# Designing a nanobody against a Runella PIN domain-containing protein

The target is a PIN domain-containing protein from Runella.

Target sequence: MGARYLIDTSGYSRYLDDRLSVESSEFMDSVLEDAPAMCFVVKIELRSFQGDVDREHTIADLVNSSRIIELTDDVIEKTIELRKKAKIKLPDAIIAATAIIHNLTLLSTNDSDFLKVPKLKYKSLNT

Starting nanobody, numbered sequentially along the chain: QVQLVESGGGLVQAGGSLRLSCAASGYTDSIRVMGWYRQAPGKERELVAGIFVVSGSTYYADSVKGRFTISRDNAKNTVYLQMNSLKPEDTAVYYCAASLNYRERYKYWGQGTQVTVSS

In silico complex, binder last:
């Protein structure tokens, strides 16, 4: 059985900074221990942040414990479709398209951008 | 409040195998992740392998996938690293680590065990 969830950068950032509710943090704990999916865009964004050594080690653990989903032609075409239908930034459109193509539920705090995406399975971490 | 003690290091020829052990003691009920890191001379400490205590899920650095296996004996709070097909570039001090949460807020380290792989 493959991963059931895809987490965007906002989900990871708020979780690591202890800015999620108790309920959302506990849900993230359960997802993280069961090897979630991670879009390559999220890998880039997380590893691009320059922090202290402990933060960089934590990010490396998260990336290595996730199934990285690379860009494919079907994700590209879905990304184009989504951007024609809505004003959504390219990184977010790629993440949403990845979730749709791979039948994953997206976890995020960016409700305003993702709630408007058709056919996206979405679970807000803003609870 | 957690102590970690590694054992099993040593000298081995390239292509050989070693098994490292790490025993955890103290307040071990709160441990969520255990794993192995390594540090070669002049290099930064790097992830080797990890295991989630609750689910048993494992993960590996790309450089060791297919050659190393992490496992855990829940009854003894002991984690193992089976290292096969060893290469000279695996030479390093290997450290056991434990974390009490997935945010790595509290991370405990062992003293390290030397692994030397000769050609």
């Amino acid at each position: 059985m493959g991963a059931r969830y895809l987490i965007d950068t906002s989900g990871y950032s708020r979780y690591l900074d202890d800015r999620l509710s108790v309920e959302s943090s506990e849900f993230m704990d359960s997802v993280l221990e069961d090897a979630p999916a991670m879009c390559f865009v999220v890998k880039i964004e997380l590893r691009s942040f320059q922090g202290d050594v402990d933060r960089e080690h934590t990010i490396a653990d998260l990336v290595n414990s996730s199934r990285i989903i690379e860009l494919t032609d079907d994700v590209i075409e879905k990304t184009i479709e989504l951007r024609k239908k809505a004003k959504i930034k390219l990184p977010d459109a790629i993440i949403a398209a990845t979730a749709i193509i791979h039948n994953l539920t997206l976890l995020s705090t960016n409700d305003s951008d993702f709630l408007k995406v058709p056919k996206l399975k979405y679970k807000s971490l803003n609870t | 409040q957690v102590q970690l003690v590694e054992s099993g290091g040593g000298l081995v020829q390239a292509g050989g195998s070693l098994r490292l052990s790490c025993a955890a003691s103290g307040y071990t009920d709160s441990i969520r992740v255990m794993g192995w890191y390594r540090q070669a001379p002049g290099k930064e400490r790097e992830l080797v392998a990890g295991i989630f205590v609750v689910s048993g899920s494992t993960y590996y650095a790309d450089s060791v996938k297919g050659r190393f296996t992490i496992s855990r004996d829940n009854a003894k709070n002991t984690v193992y690293l089976q290292m096969n097909s060893l290469k000279p570039e695996d030479t390093a001090v290997y450290y056991c680590a434990a974390s009490l949460n997935y945010r790595e807020r509290y991370k405990y380290w062992g003293q390290g065990t030397q692994v030397t792989v000769s050609s």

All structures here are models, and every binding outcome is a prediction from a computed interface score, not a measurement.

## The CDR3 and CDR2 contacts

What happens when the nanobody's CDR3 changes from R to Q at position 103? Computed binding stays about level, so the starting design remains the parent sequence. R103 rests against target Y15 and L16 and forms a salt bridge with target D18. Q103 keeps the packing and trades the bridge for a hydrogen bond to the backbone of target Y15, which may compensate.

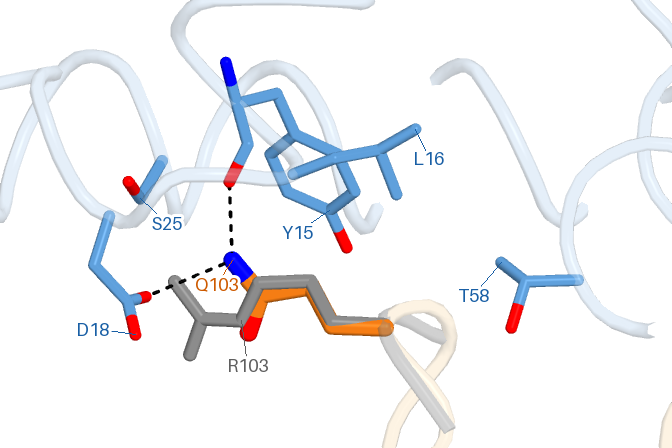
R to Q at position 103 near target Y15, L16 and D18, with the old side chain gray, the new one orange and target residues blue. The close-ups each come from a single predicted structure, whose polar contacts are dashed; a bond that most other predictions lack is treated as absent in the text.

How does Y to L at position 59, in CDR2, fare? It is a predicted loss and is dropped. The tyrosine lies across target D61, N64 and S65, whereas the leucine variant cannot be placed reliably. A purely aliphatic side chain may be a poor match for this polar patch.

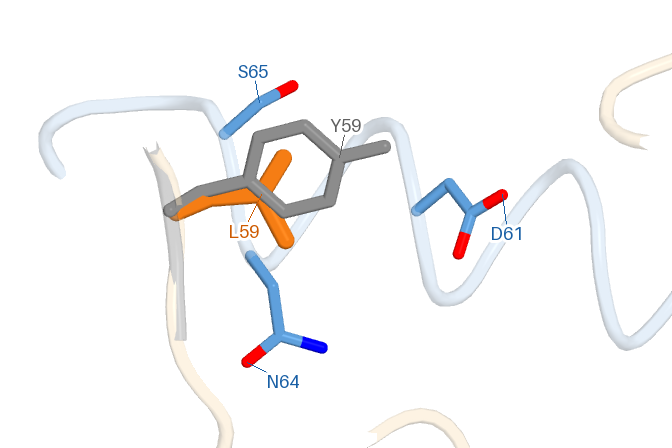
Y to L at position 59, laid onto the parent's pose, with target D61, N64 and S65.

What about V to R at position 54, in CDR2, together with K to R at position 107, in CDR3? This variant is superior by the score and becomes the parent sequence. V54 only touches target E33, while R54 adds a salt bridge to it, as does the nanobody's unchanged R32. R107 has no steady contact in this model, giving up the lysine's bridge to target D61, and nanobody E104 no longer sits near that same acid. Better charge matching is plausible, but neither substitution can be credited alone.

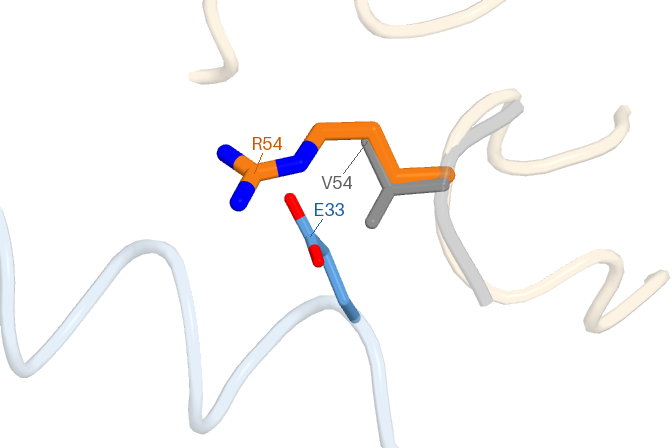
V to R at position 54 beside target E33.

How does CDR2 respond to F to H at position 52 with S to T at position 55? A large predicted loss follows, and the pair is discarded. In the parent, F52 leans on target E33 and S65, and S55 hydrogen-bonds to the backbone of target E33. The variant has no trustworthy pose. The more polar ring, the added branch or both could be responsible.

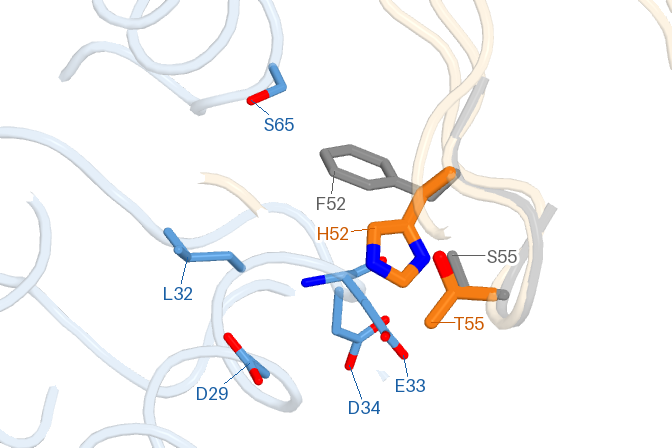
F to H at position 52 and S to T at position 55, laid onto the parent's pose, near target L32, E33 and S65.

## The CDR3 loop and the CDR2 turn

What comes of Y to W at position 102 plus R to Y at position 105, both in CDR3? The score hardly moves, and the parent sequence stays. Y102 contacts target Y15, D29, L32 and E33, with a hydrogen bond to E33. W102 keeps target Y15 and L32 but turns to D61 and L62. R105 lies against target D54, close to the like-charged target R55, while Y105 only grazes target T58. Gains and losses may cancel.

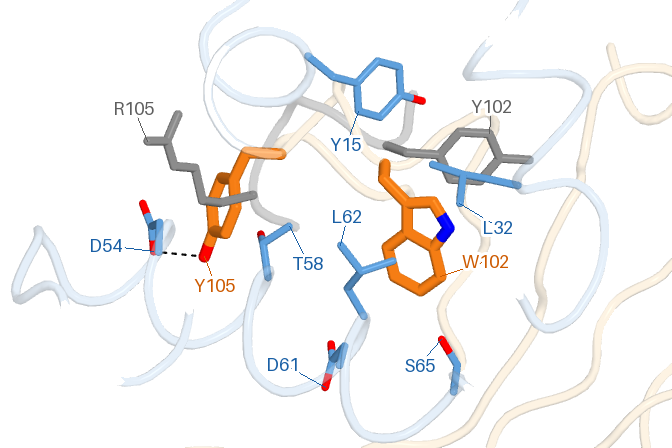
Y to W at position 102 and R to Y at position 105, with target Y15, L32, D54, T58, D61 and L62.

What does S to Y at position 55 do on its own? Computed binding goes down sharply, so the serine is retained. Its hydroxyl bonds to the backbone of target E33, and with tyrosine the model finds no dependable arrangement. A bulky ring probably cannot make such a close approach.

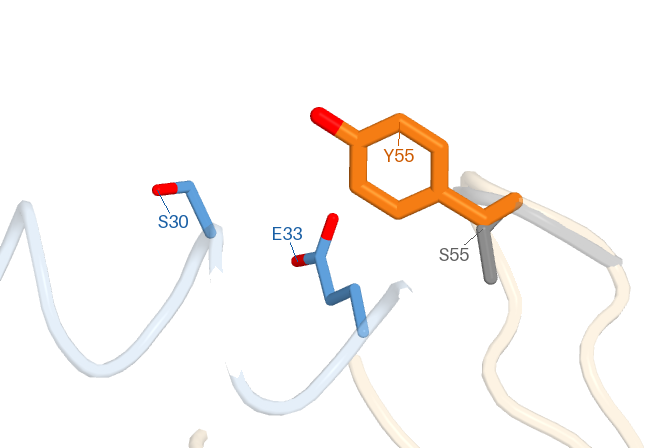
S to Y at position 55, laid onto the parent's pose, with target S30 and E33.

Next, how does R to D at position 105 compare with the parent? It is far inferior by the score and is set aside. The swap might seem to relieve repulsion from target R55, but it puts an acid where the arginine touches target D54. No reliable pose emerges, so repulsion between acids is only a possible explanation.

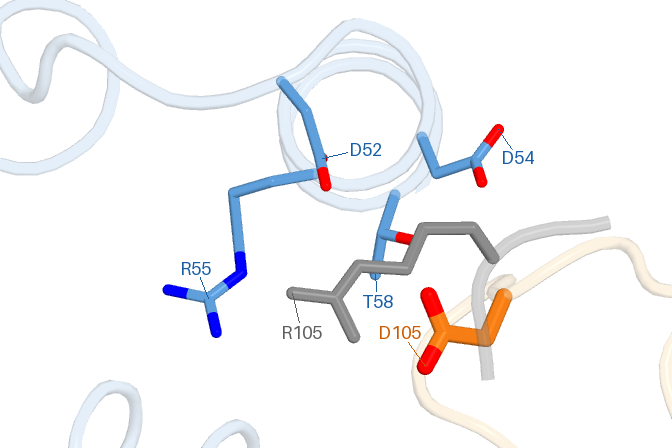
R to D at position 105, laid onto the parent's pose, with target D52, D54, R55 and T58.

What is the effect of E to G at position 104, in CDR3? Computed binding goes up substantially, and this variant becomes the parent sequence. The contacts do not explain it: both residues merely brush target T58, while nanobody R32 loses its bridge to target E33 and nanobody Y102 leaves target L32. Removing a negative charge near an acidic surface may help, as may glycine's backbone freedom.

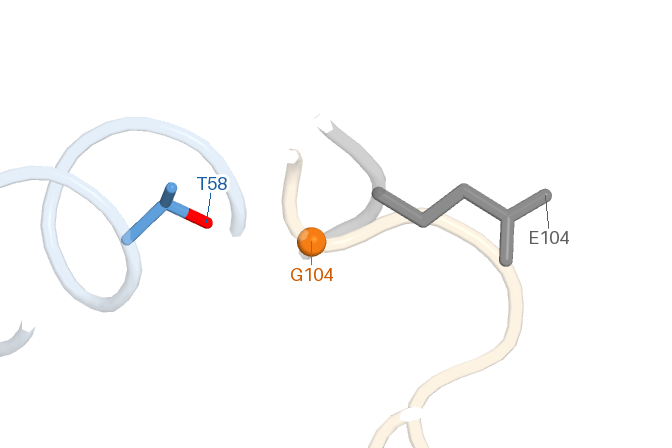
E to G at position 104 beside target T58.

## Around target D61 and S65

Where does Y to V at position 59 lead? It brings a large predicted loss and is not kept. As with leucine, the model cannot settle on a pose. Valine is shorter still and has no polar group, so it presumably cannot replace the tyrosine's coverage of target D61, N64 and S65.

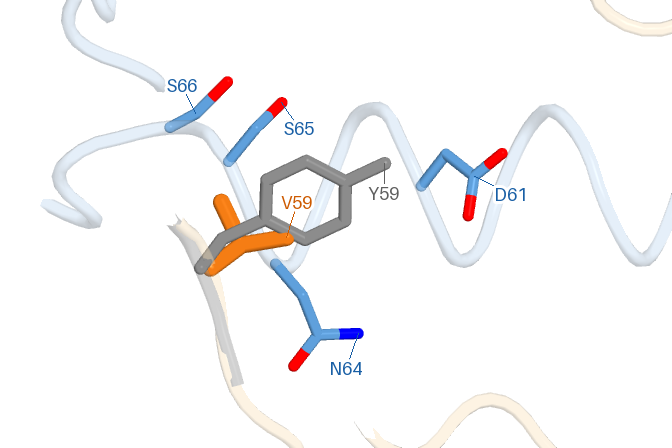
Y to V at position 59, laid onto the parent's pose, with target D61, N64, S65 and S66.

And F to I at position 52? The prediction is essentially unchanged, so the parent keeps F52. Isoleucine still touches target E33 but loses target S65. Meanwhile, nanobody Y102 regains target L32, and nanobody R105 hydrogen-bonds to the backbone of target L16. An aromatic ring appears dispensable here when another hydrophobic group stands in.

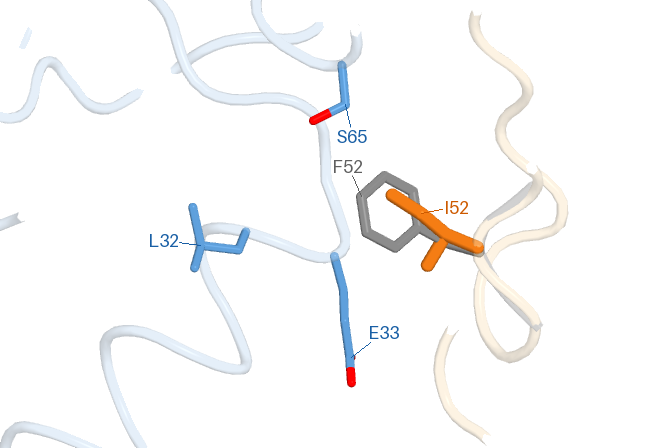
F to I at position 52 with target L32, E33 and S65.

What follows from S to R at position 57 combined with Y to S at position 59? The pair is expected to hurt and is left behind. S57 only skims target E33, whereas R57 reaches target S65. S59 hydrogen-bonds to target D61 but gives up the ring's broad contact. The nanobody also shifts, and its framework Y37 loses hydrogen bonds to target D61 and the backbone of target H57. The new contacts seem not to repay these losses, though the substitutions cannot be judged separately.

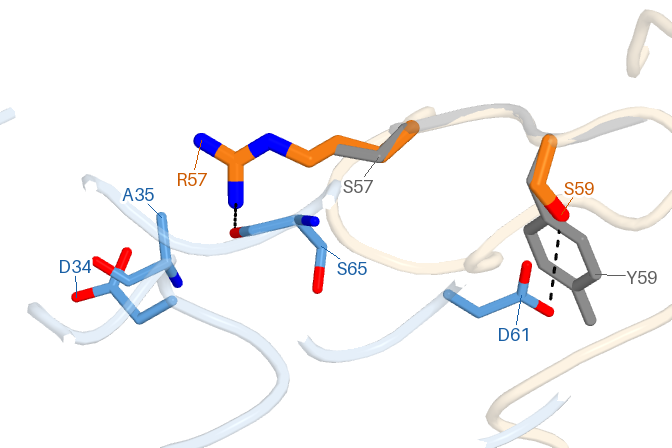
S to R at position 57 and Y to S at position 59, with the parent laid onto the new pose, near target D34, A35, D61 and S65.

How does R to H at position 107 turn out? It is much inferior by the score, so the arginine stays. In the current parent's model, R107 does form a salt bridge with target D61. The histidine variant has no convincing pose. Shorter and mostly neutral, histidine is unlikely to supply the charge pairing that lysine or arginine can.

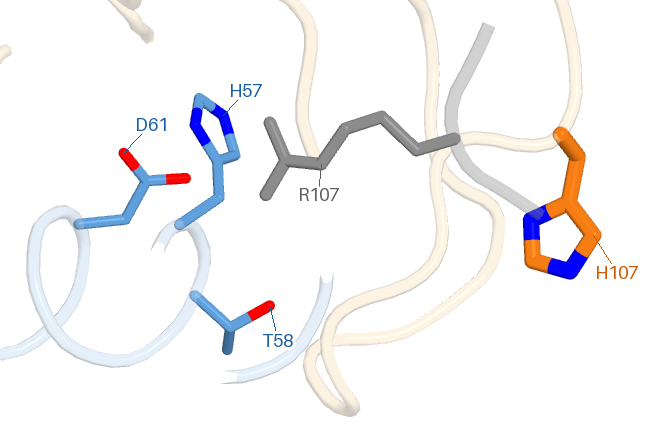
R to H at position 107 with target H57, T58 and D61.

What does Y to F at position 59 change? Computed binding goes down steeply, and the variant is discarded. Phenylalanine still meets target N64 and S65 but loses target D61. Only the hydroxyl is missing, which suggests that this group matters for reaching the acid. That also fits the losses with leucine and valine.

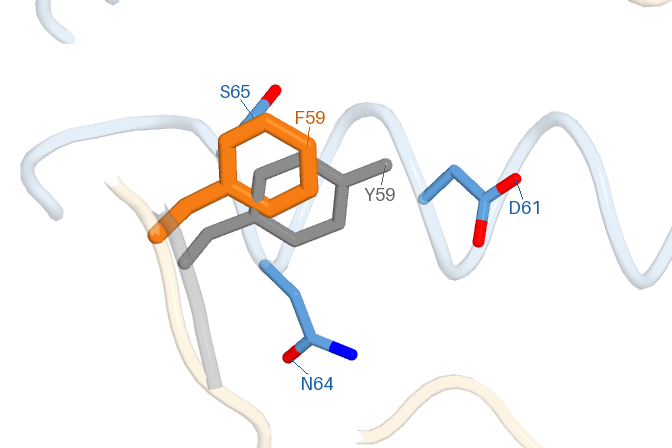
Y to F at position 59 with target D61, N64 and S65.

## The contacts with target D18 and E33

How does R to D at position 105 behave now that the parent carries G104? It is again a large predicted loss and is dropped. Here R105 forms a salt bridge with target D18, while D105 finds no stable partner. The pose moves, and nanobody Y37 loses target H57 and D61. Since neutral tyrosine was tolerated in a paired variant, gaining a negative charge may matter more than losing the positive one.

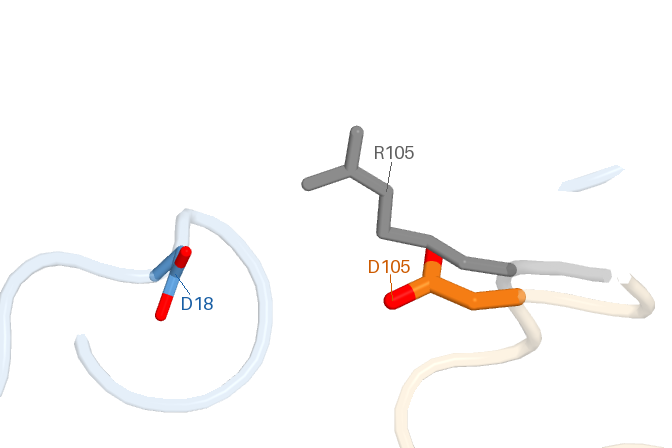
R to D at position 105 beside target D18.

What results from S to L at position 55? This substitution is expected to hurt, and the parent stands. Leucine touches target E33, but its side chain cannot make the serine's hydrogen bond to that residue's backbone. Together with the tyrosine result, this suggests a preference for a small polar residue.

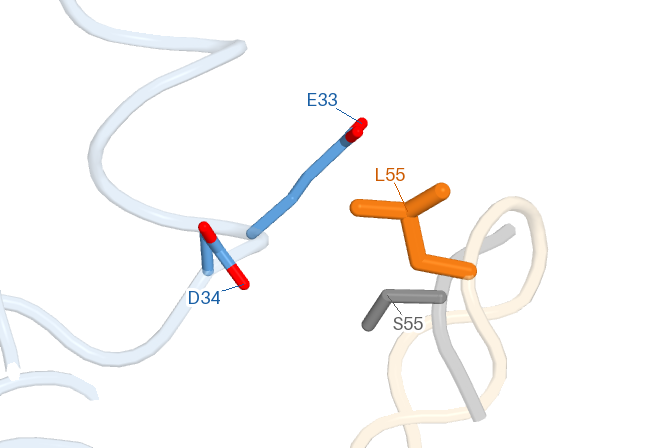
S to L at position 55 with target E33 and D34.

## CDR1 and the neighboring aromatics

What happens with V to L at position 33, in CDR1? It yields a predicted gain and becomes the parent sequence. Valine has no consistent target contact, but the longer leucine reaches target D61. Nanobody Y102 also contacts target L32, and the backbone of nanobody G104 hydrogen-bonds to target T58. The extra carbon may fill a gap and help seat CDR3.

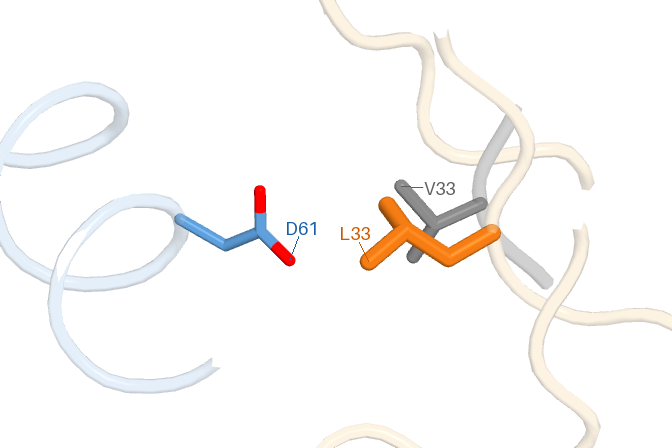
V to L at position 33 beside target D61.

How about R to Y at position 32, in CDR1, with F to W at position 52? The variant is far inferior by the score and is not carried forward. In the parent, nanobody R32 just grazes target D29, while F52 nestles against target L32, E33 and S65. The variant's placement is uncertain. Tryptophan may crowd that site, or the lost positive charge may matter, and the pair cannot distinguish these.

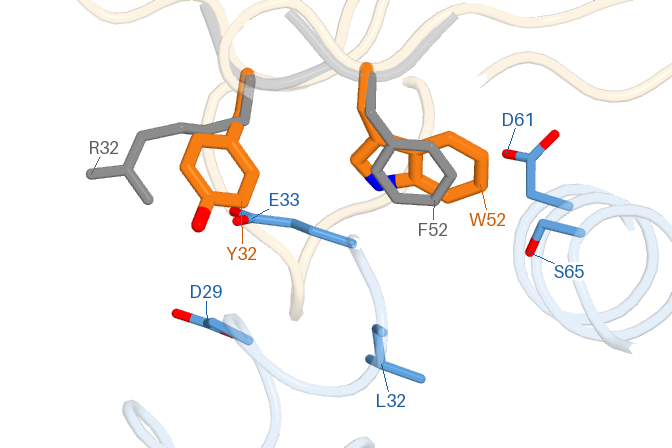
R to Y at position 32 and F to W at position 52, laid onto the parent's pose, with target D29, L32, E33, D61 and S65.

What does Y to F at position 102 do? Computed binding goes down, so the tyrosine remains. The ring still contacts target Y15, D29, L32 and E33, but the hydrogen bond to E33 disappears, and nanobody R54 loses its salt bridge there too. The hydroxyl may help organize this cluster. Tryptophan also lacked that bond, but its different contacts or its accompanying substitution may have compensated.

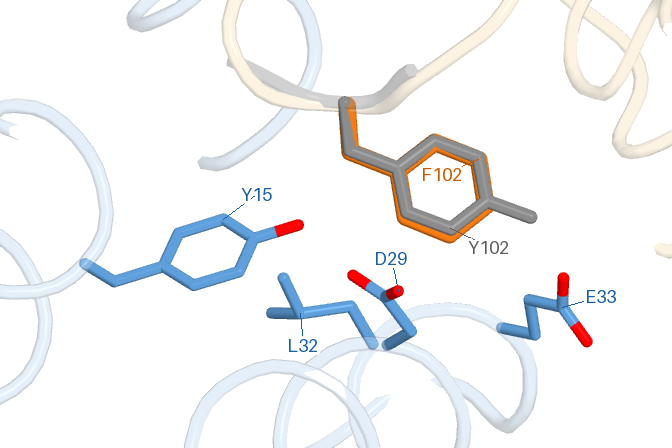
Y to F at position 102 with target Y15, D29, L32 and E33.

## What this target wants from a binder

The best design is far superior to the start by the score, and its interface is modeled with confidence. It carries V to L at position 33, V to R at position 54, E to G at position 104 and K to R at position 107.

Final sequence: QVQLVESGGGLVQAGGSLRLSCAASGYTDSIRLMGWYRQAPGKERELVAGIFVRSGSTYYADSVKGRFTISRDNAKNTVYLQMNSLKPEDTAVYYCAASLNYRGRYRYWGQGTQVTVSS

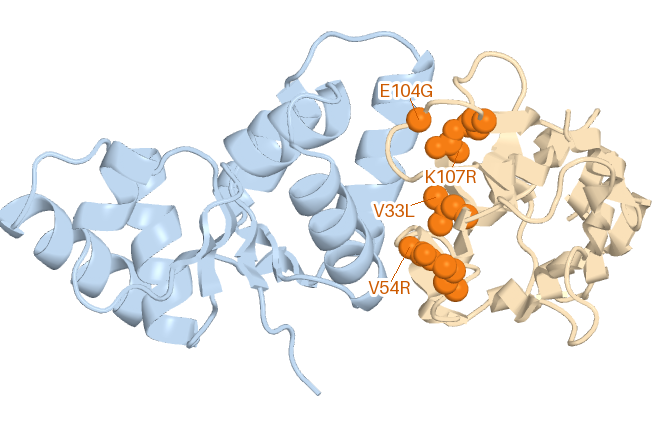
The whole final complex, with the target pale blue, the nanobody pale orange and side chains that differ from the start as orange spheres.

The predictions favor a binder that meets this acidic, mostly helical surface with positive charges and well-placed hydroxyls. Around target E33, they favor nanobody R54 for a salt bridge, a small S55 for a backbone hydrogen bond, and Y102 for both packing and hydrogen bonding. Nanobody position 52 suits a hydrophobic side chain such as F or I.

Around target D61, the favored nanobody residues are L33, Y59 with its hydroxyl, and a long, positively charged residue at 107. The framework contributes too, with Y37 bonding to target H57 and D61, and L47 lying against target A60 and N64. At target D18, nanobody R103 and R105 both form salt bridges, although Q serves about equally at 103. Between them, glycine is strongly preferred to glutamate.

The predictions argue against acids at nanobody positions 104 and 105, bulky residues at 55, histidine at 107, and stripping the hydroxyl from Y59 or Y102.